# Substitutions in a nanobody against a uroporphyrinogen III synthase domain-containing protein

The target is a tetrapyrrole biosynthesis uroporphyrinogen III synthase domain-containing protein from Nitrososphaerota.

Target sequence: MGFKYESPNELMVVKLIEEINKGTIDVITFTSPPSAQGLFRIATNHSLEQSLERSLNAKVIVTVIGPSTRMILEENNVFVDVMPDIYKMGPMIKALSEFVKYGSYKDRL

Starting nanobody, numbered sequentially: QVQLVESGGALVQPGGSLRLSCAASGFTVSSAAMRWYRQAPGKEREWVAGMQGYSGKTSYEDSVKGRFTISRDDARNTVYLQMNSLKPEDTAVYYCNVLPRYLYWGQGTQVTVSS

Co-folded model of the target and the binder:
């Protein structure tokens, strides 16, 4: 038996992982390698790493700001759907908007 | 308009091999994360394998790792799934997709593994 200390930030990340697994999250953006690494570290600490991998790959538009962050996702076996040509927030949001526009929506009227 | 067309499914005996094809139009397969899924009768569609658009890095569901290989031919704008050592449990309709919540599924291709 062990004692686990969880910070408020860690508890919020665990809740996010649970929402990802439920399929309620459509898009996740990663703007730095440390934030991406932290997600997967926390998932591992809570035995959620396999479910997170499957959910991100099946349910979520995974967006990264640049190659260093993309490498973290790839090291964790997560596919990156969107990365901008210019590694800044504005271009990332533009690339995401274009991806959503060009992907066929299942919303039929 | 983005369109994905699956082909190559057949009836095979256990231990046999098949190669499935996913012909893409409306986008370039080398710039997208391409994924294979399958759906057995009465079950939910499940992810099988995927390939990163930029790096070409591949990953596989545990039950197919070592038996299935995803690849692509950029000149033909086509993604493949090579399936070896097929088992009855691999019987399903197989689909390719970029991101299944946001792109309509194609017709799929039926793979039946039966003695």
């Amino acid at each position: 038996m062990g004692f686990k200390y969880e910070s408020p930030n860690e508890l919020m990340v665990v809740k996010l992982i649970e929402e990802i697994n439920k399929g309620t999250i459509d898009v996740i953006t990663f703007t730095s390698p440390p934030s991406a690494q932290g997600l997967f570290r926390i998932a591992t600490n809570h035995s959620l790493e396999q479910s997170l991998e499957r959910s991100l790959n099946a349910k979520v538009i995974v967006t990264v700001i640049g190659p260093s962050t993309r490498m973290i996702l790839e090291e964790n076996n997560v596919f990156v759907d969107v990365m901008p040509d210019i590694y800044k927030m504005g271009p990332m949001i533009k690339a995401l908007s274009e991806f959503v526009k060009y992907g066929s929506y299942k919303d039929r009227l | 308009q983005v369109q994905l067309v699956e082909s190559g499914g057949a009836l095979v005996q256990p231990g046999g091999s098949l190669r499935l094809s996913c012909a893409a139009s409306g986008f370039t397969v080398s710039s997208a994360a391409m994924r294979w899924y399958r759906q057995a009768p009465g079950k939910e569609r499940e992810w099988v394998a995927g390939m990163q658009g930029y790096s070409g890095k591949t990953s596989y569901e545990d039950s197919v790792k070592g038996r299935f290989t995803i690849s692509r031919d950029d000149a033909r704008n086509t993604v493949y799934l090579q399936m070896n050592s097929l088992k009855p449990e691999d019987t399903a309709v197989y689909y390719c997709n970029v991101l299944p919540r946001y792109l309509y599924w194609g017709q799929g291709t039926q793979v039946t593994v039966s003695s």

Every structure and binding outcome described here is a computational prediction, not a measurement.

Round 1. Y54A and S55A trim neighbouring side chains in the binder's CDR2, where Tyr54 rests against target Arg70 and Ser55 hydrogen-bonds to target Glu74. Predicted affinity goes down, and the starting design remains the running best. The variant has no reliable docked pose. Alanine offers neither a ring nor a hydroxyl, so CDR2 probably loses some grip on this target helix.

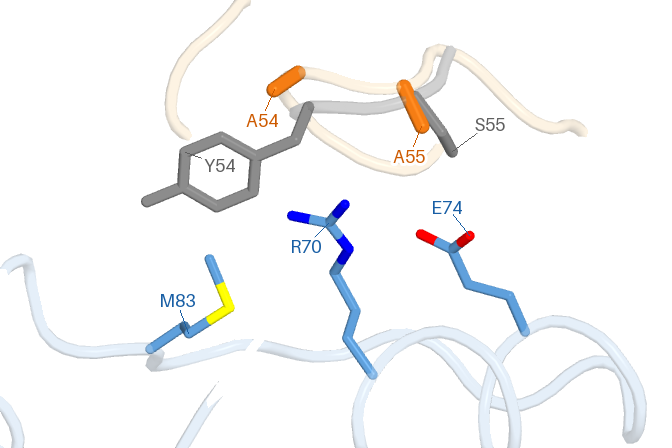
Y54A and S55A overlaid on the earlier pose near target Arg70 and Glu74, with old side chains gray, new ones orange and target residues blue. The close-ups each come from a single predicted structure, whose polar contacts are dashed; a bond that most other predictions lack is treated as absent in the text.

Round 2. Q52M and L103Q alter CDR2 and CDR3. Binder Gln52 lies against target Glu74 and Phe79 and hydrogen-bonds to the backbone of Val78 and Val80, while binder Leu103 only grazes target Ser104 and Lys106. The expected effect on affinity is detrimental, and both are dropped. No convincing complex emerges. Methionine cannot reproduce the amide's hydrogen bonds, making Q52M the likelier cause.

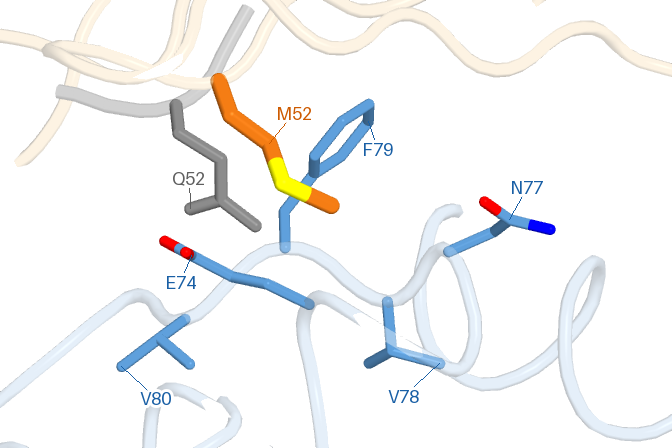
Q52M beside target Glu74, Val78, Phe79 and Val80.

Round 3. R101G and Y102R both fall in CDR3. Binder Arg101 forms a salt bridge with target Asp26, lies along Lys59 and hydrogen-bonds to the backbone of Gly23 and Lys59. Binder Tyr102 hydrogen-bonds to target Asp26 and leans on Ile61. Following these substitutions, the binder is predicted to bind more tightly, and it becomes the running best. Arg102 takes over the salt bridge, while Gly101 just brushes target Ala58 and Lys59. Elsewhere, binder Tyr37 meets target Ala58, Trp47 meets target Asn57, and Ser59 hydrogen-bonds to target Glu53, although binder Gln52 lets go of Glu74 and Val78. A smaller, more flexible residue at 101 may let the framework settle against the target, but neither substitution is tested alone.

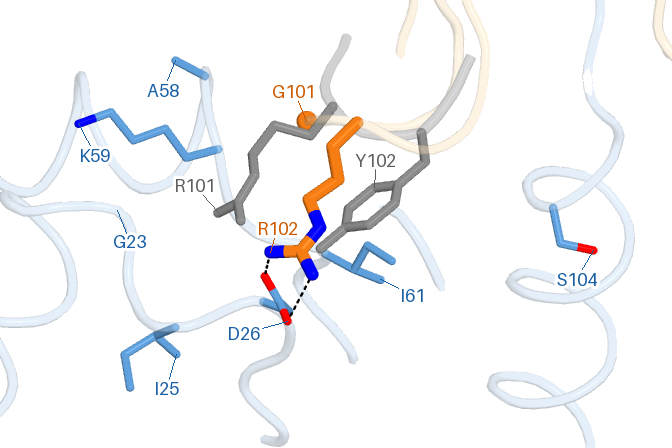
R101G and Y102R near target Gly23, Asp26, Lys59 and Ile61.

Round 4. R102Q and L103I replace the binder arginine paired with target Asp26 and the leucine resting on target Gly103. Compared with the running best, they produce equivalent predicted binding and are not kept. Gln102 merely skims target Gly103, Ile103 finds no lasting partner, and binder Tyr37 leaves target Ala58. The salt bridge disappears at no apparent cost, which suggests that it contributes little.

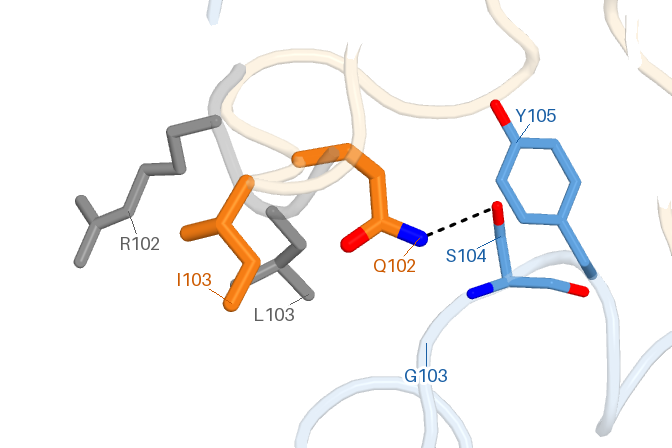
R102Q and L103I near target Gly103 and Ser104, with the old binder overlaid on the new pose.

Round 5. R35K and G50P change CDR1 and CDR2. Binder Arg35 hydrogen-bonds to the backbone of target Asn57, lies against Phe79 and forms a salt bridge with Asp81. Binder Gly50 is at the edge of contact with target Phe79. According to the prediction, the pair makes the binder much worse at holding the target, so it is discarded. The model cannot place it with confidence. Lysine keeps the charge but lacks the branched guanidinium that can engage separate partners at once, and proline may distort the strand around position 50.

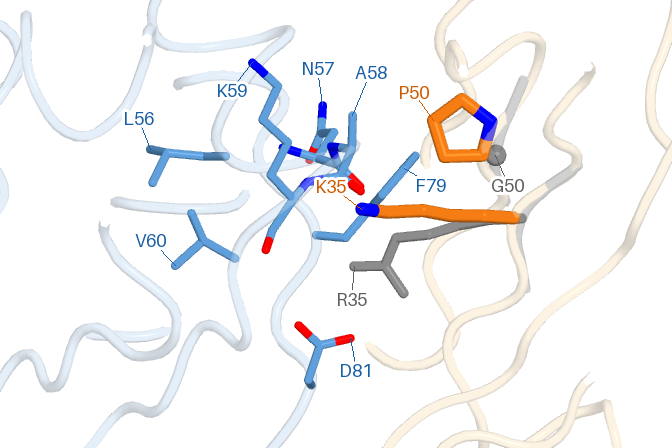
R35K and G50P overlaid on the earlier pose near target Asn57, Phe79 and Asp81.

Round 6. G50R and G101A add side chains to binder glycines that sit lightly against target Phe79 and against target Ala58 and Lys59, respectively. Predicted affinity goes sharply down, and the running best stands. There is no dependable pose to inspect. Arginine may be too large for the space beside Phe79, though alanine could also restrict the CDR3 backbone.

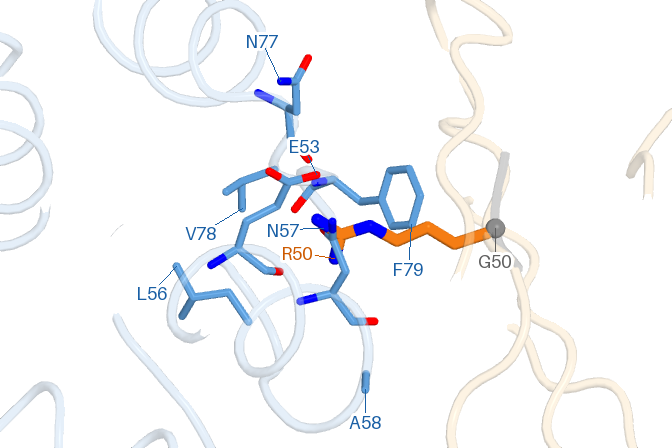
G50R overlaid on the earlier pose near target Asn57 and Phe79.

Round 7. Q52W and Y104F replace the binder glutamine that contacts target Phe79 and the Val80 backbone, and the CDR3 tyrosine lying against target Lys106 and Asp107. The computed effect on affinity is strongly detrimental, and neither is retained. The docking is uncertain. Y104F only removes a hydroxyl, whereas tryptophan, like methionine before it, gives up the amide at 52, and it adds considerable bulk. That seems the more probable problem.

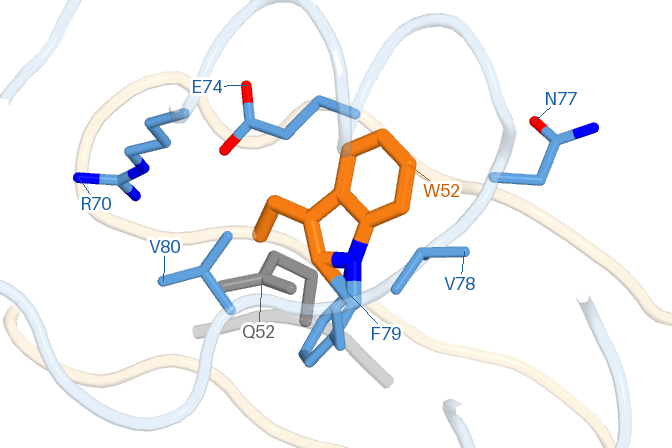
Q52W beside target Val78, Phe79 and Val80.

Round 8. S59F and P100R alter CDR2 and CDR3. Binder Ser59 hydrogen-bonds to target Glu53 and touches Phe79, while binder Pro100 sits against target Lys59, Val60 and Ile61. With these substitutions the binder is expected to bind far less tightly, so they are set aside. No trustworthy pose results. Phenylalanine may crowd Phe79, and arginine both loosens the loop and brings positive charge toward target Lys59, so either could be responsible.

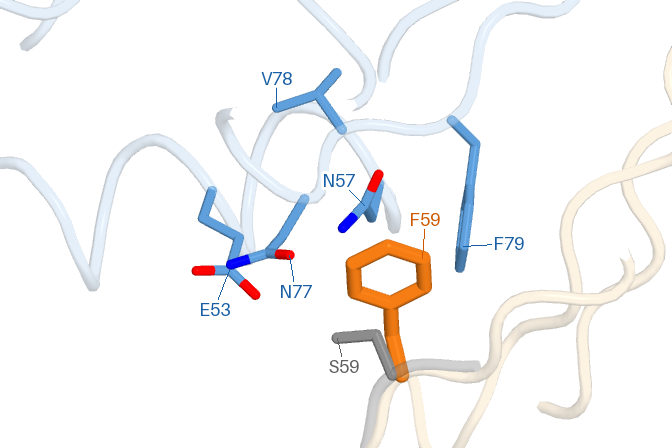
S59F overlaid on the earlier pose near target Glu53, Asn57 and Phe79.

Round 9. V98S and L99P change the start of CDR3. Binder Val98 only grazes target Asp81 and Phe99, and binder Leu99 contacts target Phe99 and Gly103. Against the running best, the pair produces about the same predicted binding and is not carried forward. Ser98 has no consistent contact, but Pro99 nestles against target Asp81 and Phe99, and binder Gln52 regains target Glu74. In this pose, a different nonpolar residue apparently serves as well as leucine.

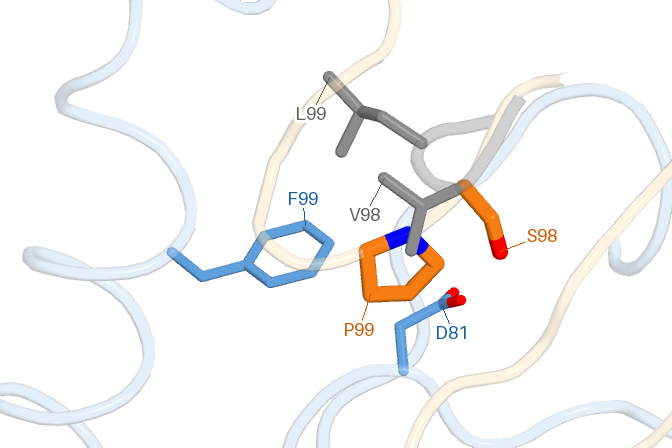
V98S and L99P near target Asp81 and Phe99, with the old binder overlaid on the new pose.

Round 10. A33P and R102V replace the CDR1 alanine that touches target Phe79 and the CDR3 arginine paired with target Asp26. The prediction has this binder much better at holding the target, and it becomes the running best. The pose shifts. Pro33 spreads across target Phe79, Val80 and Asp81, while Val102 packs against target Ile61 and Phe99 and makes a main-chain hydrogen bond with Gly103. Binder Tyr54 adds packing and a hydrogen bond to target Glu74, and binder Leu99 trades target Phe99 for Lys59. The binder's Trp47 leaves Phe79, and its Ser59 releases Glu53. Burying nonpolar surface is plausibly worth more than the old salt bridge, although the gain belongs to the pair.

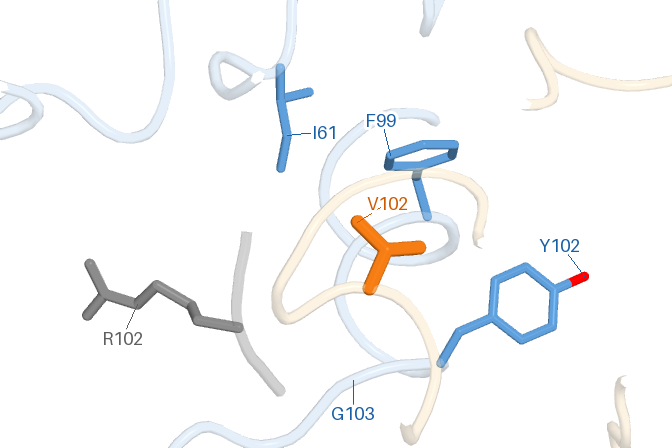
R102V near target Ile61, Phe99 and Gly103, with the old binder overlaid on the new pose.

Round 11. Y54R and L99R put arginines into CDR2 and CDR3. Binder Tyr54 now lies against target Arg70 and Glu74, hydrogen-bonding to the latter, and binder Leu99 covers target Lys59, Val60 and Ile61. Predicted affinity falls steeply, and both are dropped. The complex is not modelled with confidence. Each arginine lands near a positive target residue, Arg70 or Lys59, and replaces a side chain that packed there, so both are suspect.

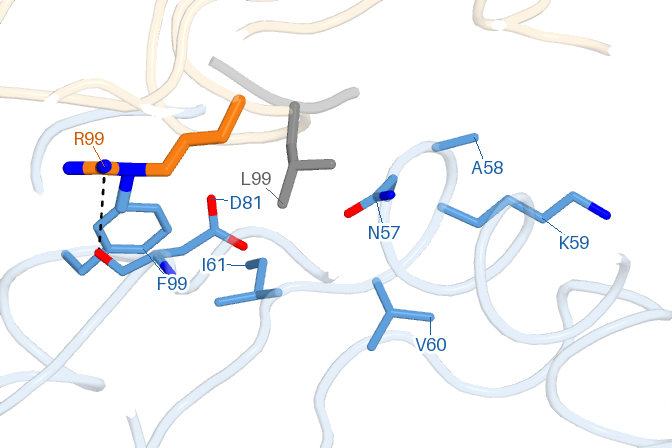
L99R near target Lys59, Val60 and Ile61.

Round 12. L99R is paired with L103P, replacing the binder leucines that lie on target Lys59 to Ile61 and on target Tyr102. The expected effect on affinity is severely detrimental, leaving the running best unchanged. In a shifted pose, Arg99 touches target Ile61 and Phe99, and Pro103 has no stable contact. Binder Val102 loses target Phe99, and the hydrogen bonds from binder Gln52 to Val80 and Tyr54 to Glu74 break, while binder Ser59 regains Glu53. Disturbing CDR3 seems to unseat CDR2 as well.

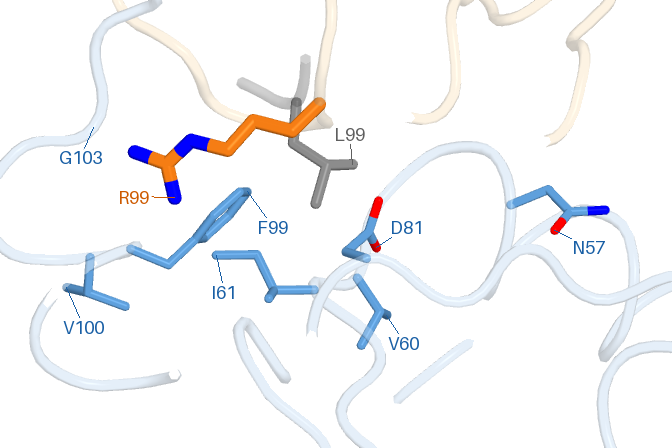
L99R near target Val60, Ile61 and Phe99.

Round 13. A32K and G50D place charges in CDR1 and CDR2, where binder Ala32 just reaches target Phe99 and binder Gly50 just reaches target Phe79. Following this change, the binder is predicted to bind far less tightly, and it is rejected. No clear pose is found. Charges are costly to bury beside aromatic rings. Proline, arginine and aspartate at 50 have now all accompanied large losses, suggesting little room there, though each came with another substitution.

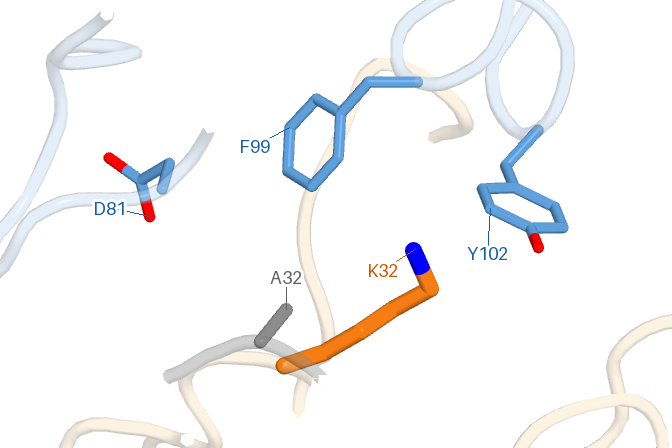
A32K overlaid on the earlier pose near target Asp81, Phe99 and Tyr102.

Round 14. Q52N shortens the binder side chain that touches target Phe79 and hydrogen-bonds to the Val80 backbone. V102R replaces the binder valine that contacts target Ile61, Phe99 and Gly103. Relative to the running best, they produce much looser predicted binding, and neither stays. The binder shifts, and Arg102 returns to target Asp26. Asn52 keeps target Phe79 but hydrogen-bonds to Glu74 instead of Val80, while binder Tyr54 loses Glu74 and binder Lys57 loses its bond to Asn77. Asparagine is probably too short to reach the backbone, and the restored salt bridge does not appear to compensate for the lost packing.

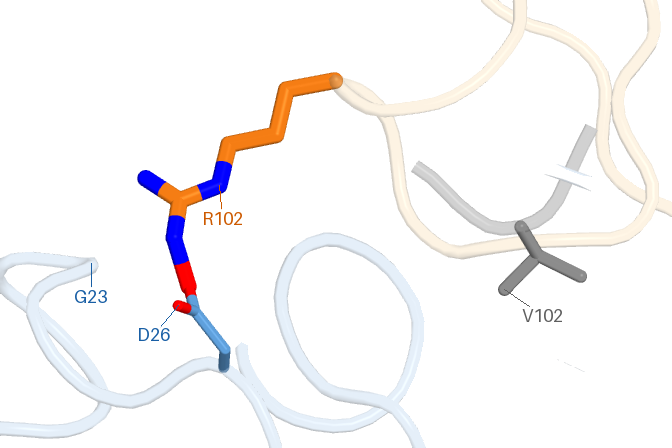
V102R near target Gly23 and Asp26, with the old binder overlaid on the new pose.

Round 15. K57R and L103P alter CDR2 and CDR3. Binder Lys57 hydrogen-bonds to target Asn77 and the Glu74 backbone, and binder Leu103 rests on target Tyr102. By the prediction, the binder becomes much worse at holding the target, so the pair is discarded. The pose moves, Arg57 keeps only the Asn77 bond, and Pro103 has no steady partner. Binder Leu99 slides from target Lys59 and Val60 onto Phe99, which binder Val102 loses. That loss also occurs in round 12, hinting that proline at 103 misplaces its neighbour.

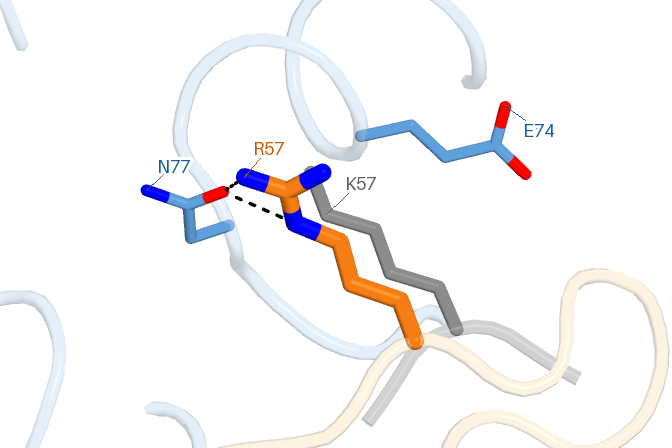
K57R beside target Glu74 and Asn77.

Round 16. K57R and L99R replace the binder lysine bonded to target Glu74 and Asn77 and the leucine covering target Lys59 to Ile61. Predicted affinity is well down, and the running best holds. Arg57 lies against target Glu74 without either of lysine's hydrogen bonds, and Arg99 retains only target Ile61. Binder Ser59 picks up target Glu53, evidently to little benefit. At 57, fit seems to matter beyond simply keeping the charge.

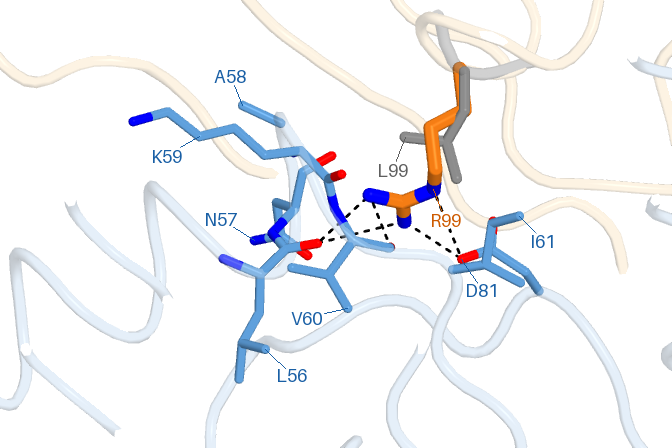
L99R near target Lys59, Val60, Ile61 and Asp81.

Round 17. Y54R and K57R both change CDR2, where Tyr54 engages target Arg70 and Glu74, and Lys57 bonds to target Glu74 and Asn77. The modelled effect on affinity is strongly detrimental, and they are not adopted. The placement is too uncertain to read contacts from. Arginines might seem to suit Glu74, but they probably sacrifice the tyrosine's packing and the lysine's hydrogen-bond geometry while adding charge near Arg70.

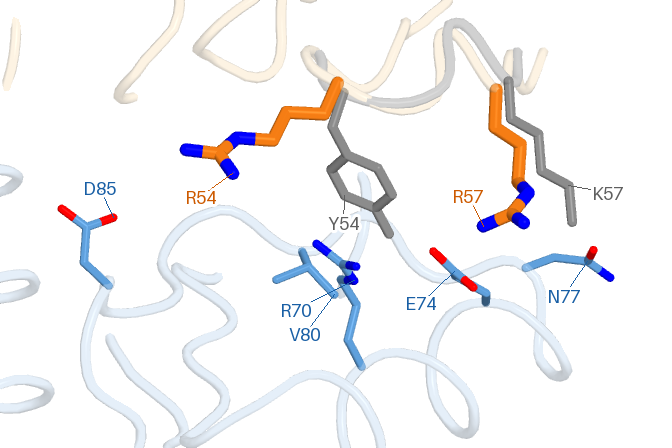
Y54R and K57R overlaid on the earlier pose near target Arg70, Glu74 and Asn77.

Round 18. A32Y and L99R replace the binder alanine that grazes target Phe99 and the leucine on target Lys59, Val60 and Ile61. The resulting binder is expected to bind much less tightly and is not kept. It yields no credible pose. Tyrosine, like lysine, may be too large at 32. Arginine at 99 has accompanied a large loss with every partner, which suggests that it is itself poorly suited to this largely nonpolar patch.

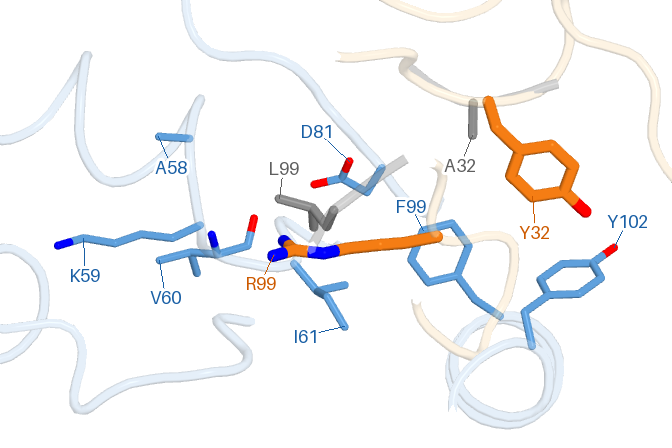
A32Y and L99R overlaid on the earlier pose near target Lys59, Ile61, Phe99 and Tyr102.

The overall best is the round 10 design, which differs from the start by A33P, R101G and Y102V. It is predicted to bind far better than the starting nanobody, and its interface is modelled with confidence.

Final sequence: QVQLVESGGALVQPGGSLRLSCAASGFTVSSAPMRWYRQAPGKEREWVAGMQGYSGKTSYEDSVKGRFTISRDDARNTVYLQMNSLKPEDTAVYYCNVLPGVLYWGQGTQVTVSS

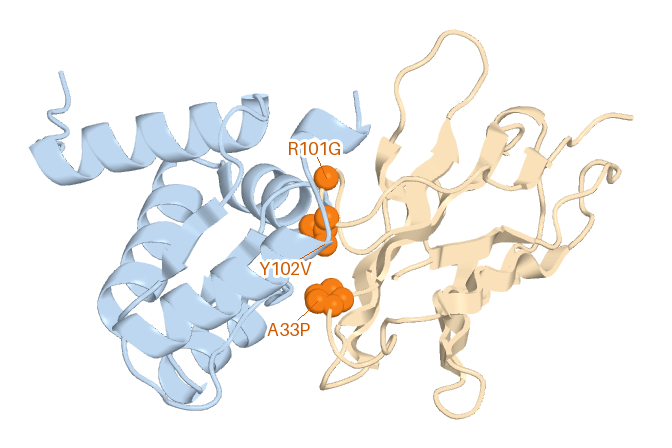
The final complex, with the target pale blue, the binder pale orange and side chains that differ from the start shown as orange spheres.

Because substitutions come in pairs, preferences at single positions are inferences. The predictions favor compact, nonpolar coverage of two target patches. Around target Phe79, that means binder Pro33, with small residues at 50 and 59. Around target Ile61 and Phe99, it means binder Val98, Leu99 and Val102, supported by Gly101, with Phe27 and Leu103 against target Tyr102.

They also favor polar side chains of the right length and shape. Binder Arg35 links the target's Asn57 backbone and Asp81, Gln52 reaches the Val80 backbone, Tyr54 engages Arg70 and Glu74, and Lys57 bonds to Glu74 and Asn77. From the framework, Tyr37 and Trp47 hold the stretch at target Asn57 and Ala58, and Asp62 pairs with target Arg54.

The predictions argue against bulk or charge at binder positions 32 and 50, arginine at 54 or 99, and proline at 103. Even conservative swaps at 35, 52 and 57 accompany large predicted losses. At 102, they favor nonpolar packing on target Ile61 and Phe99 over a salt bridge to Asp26.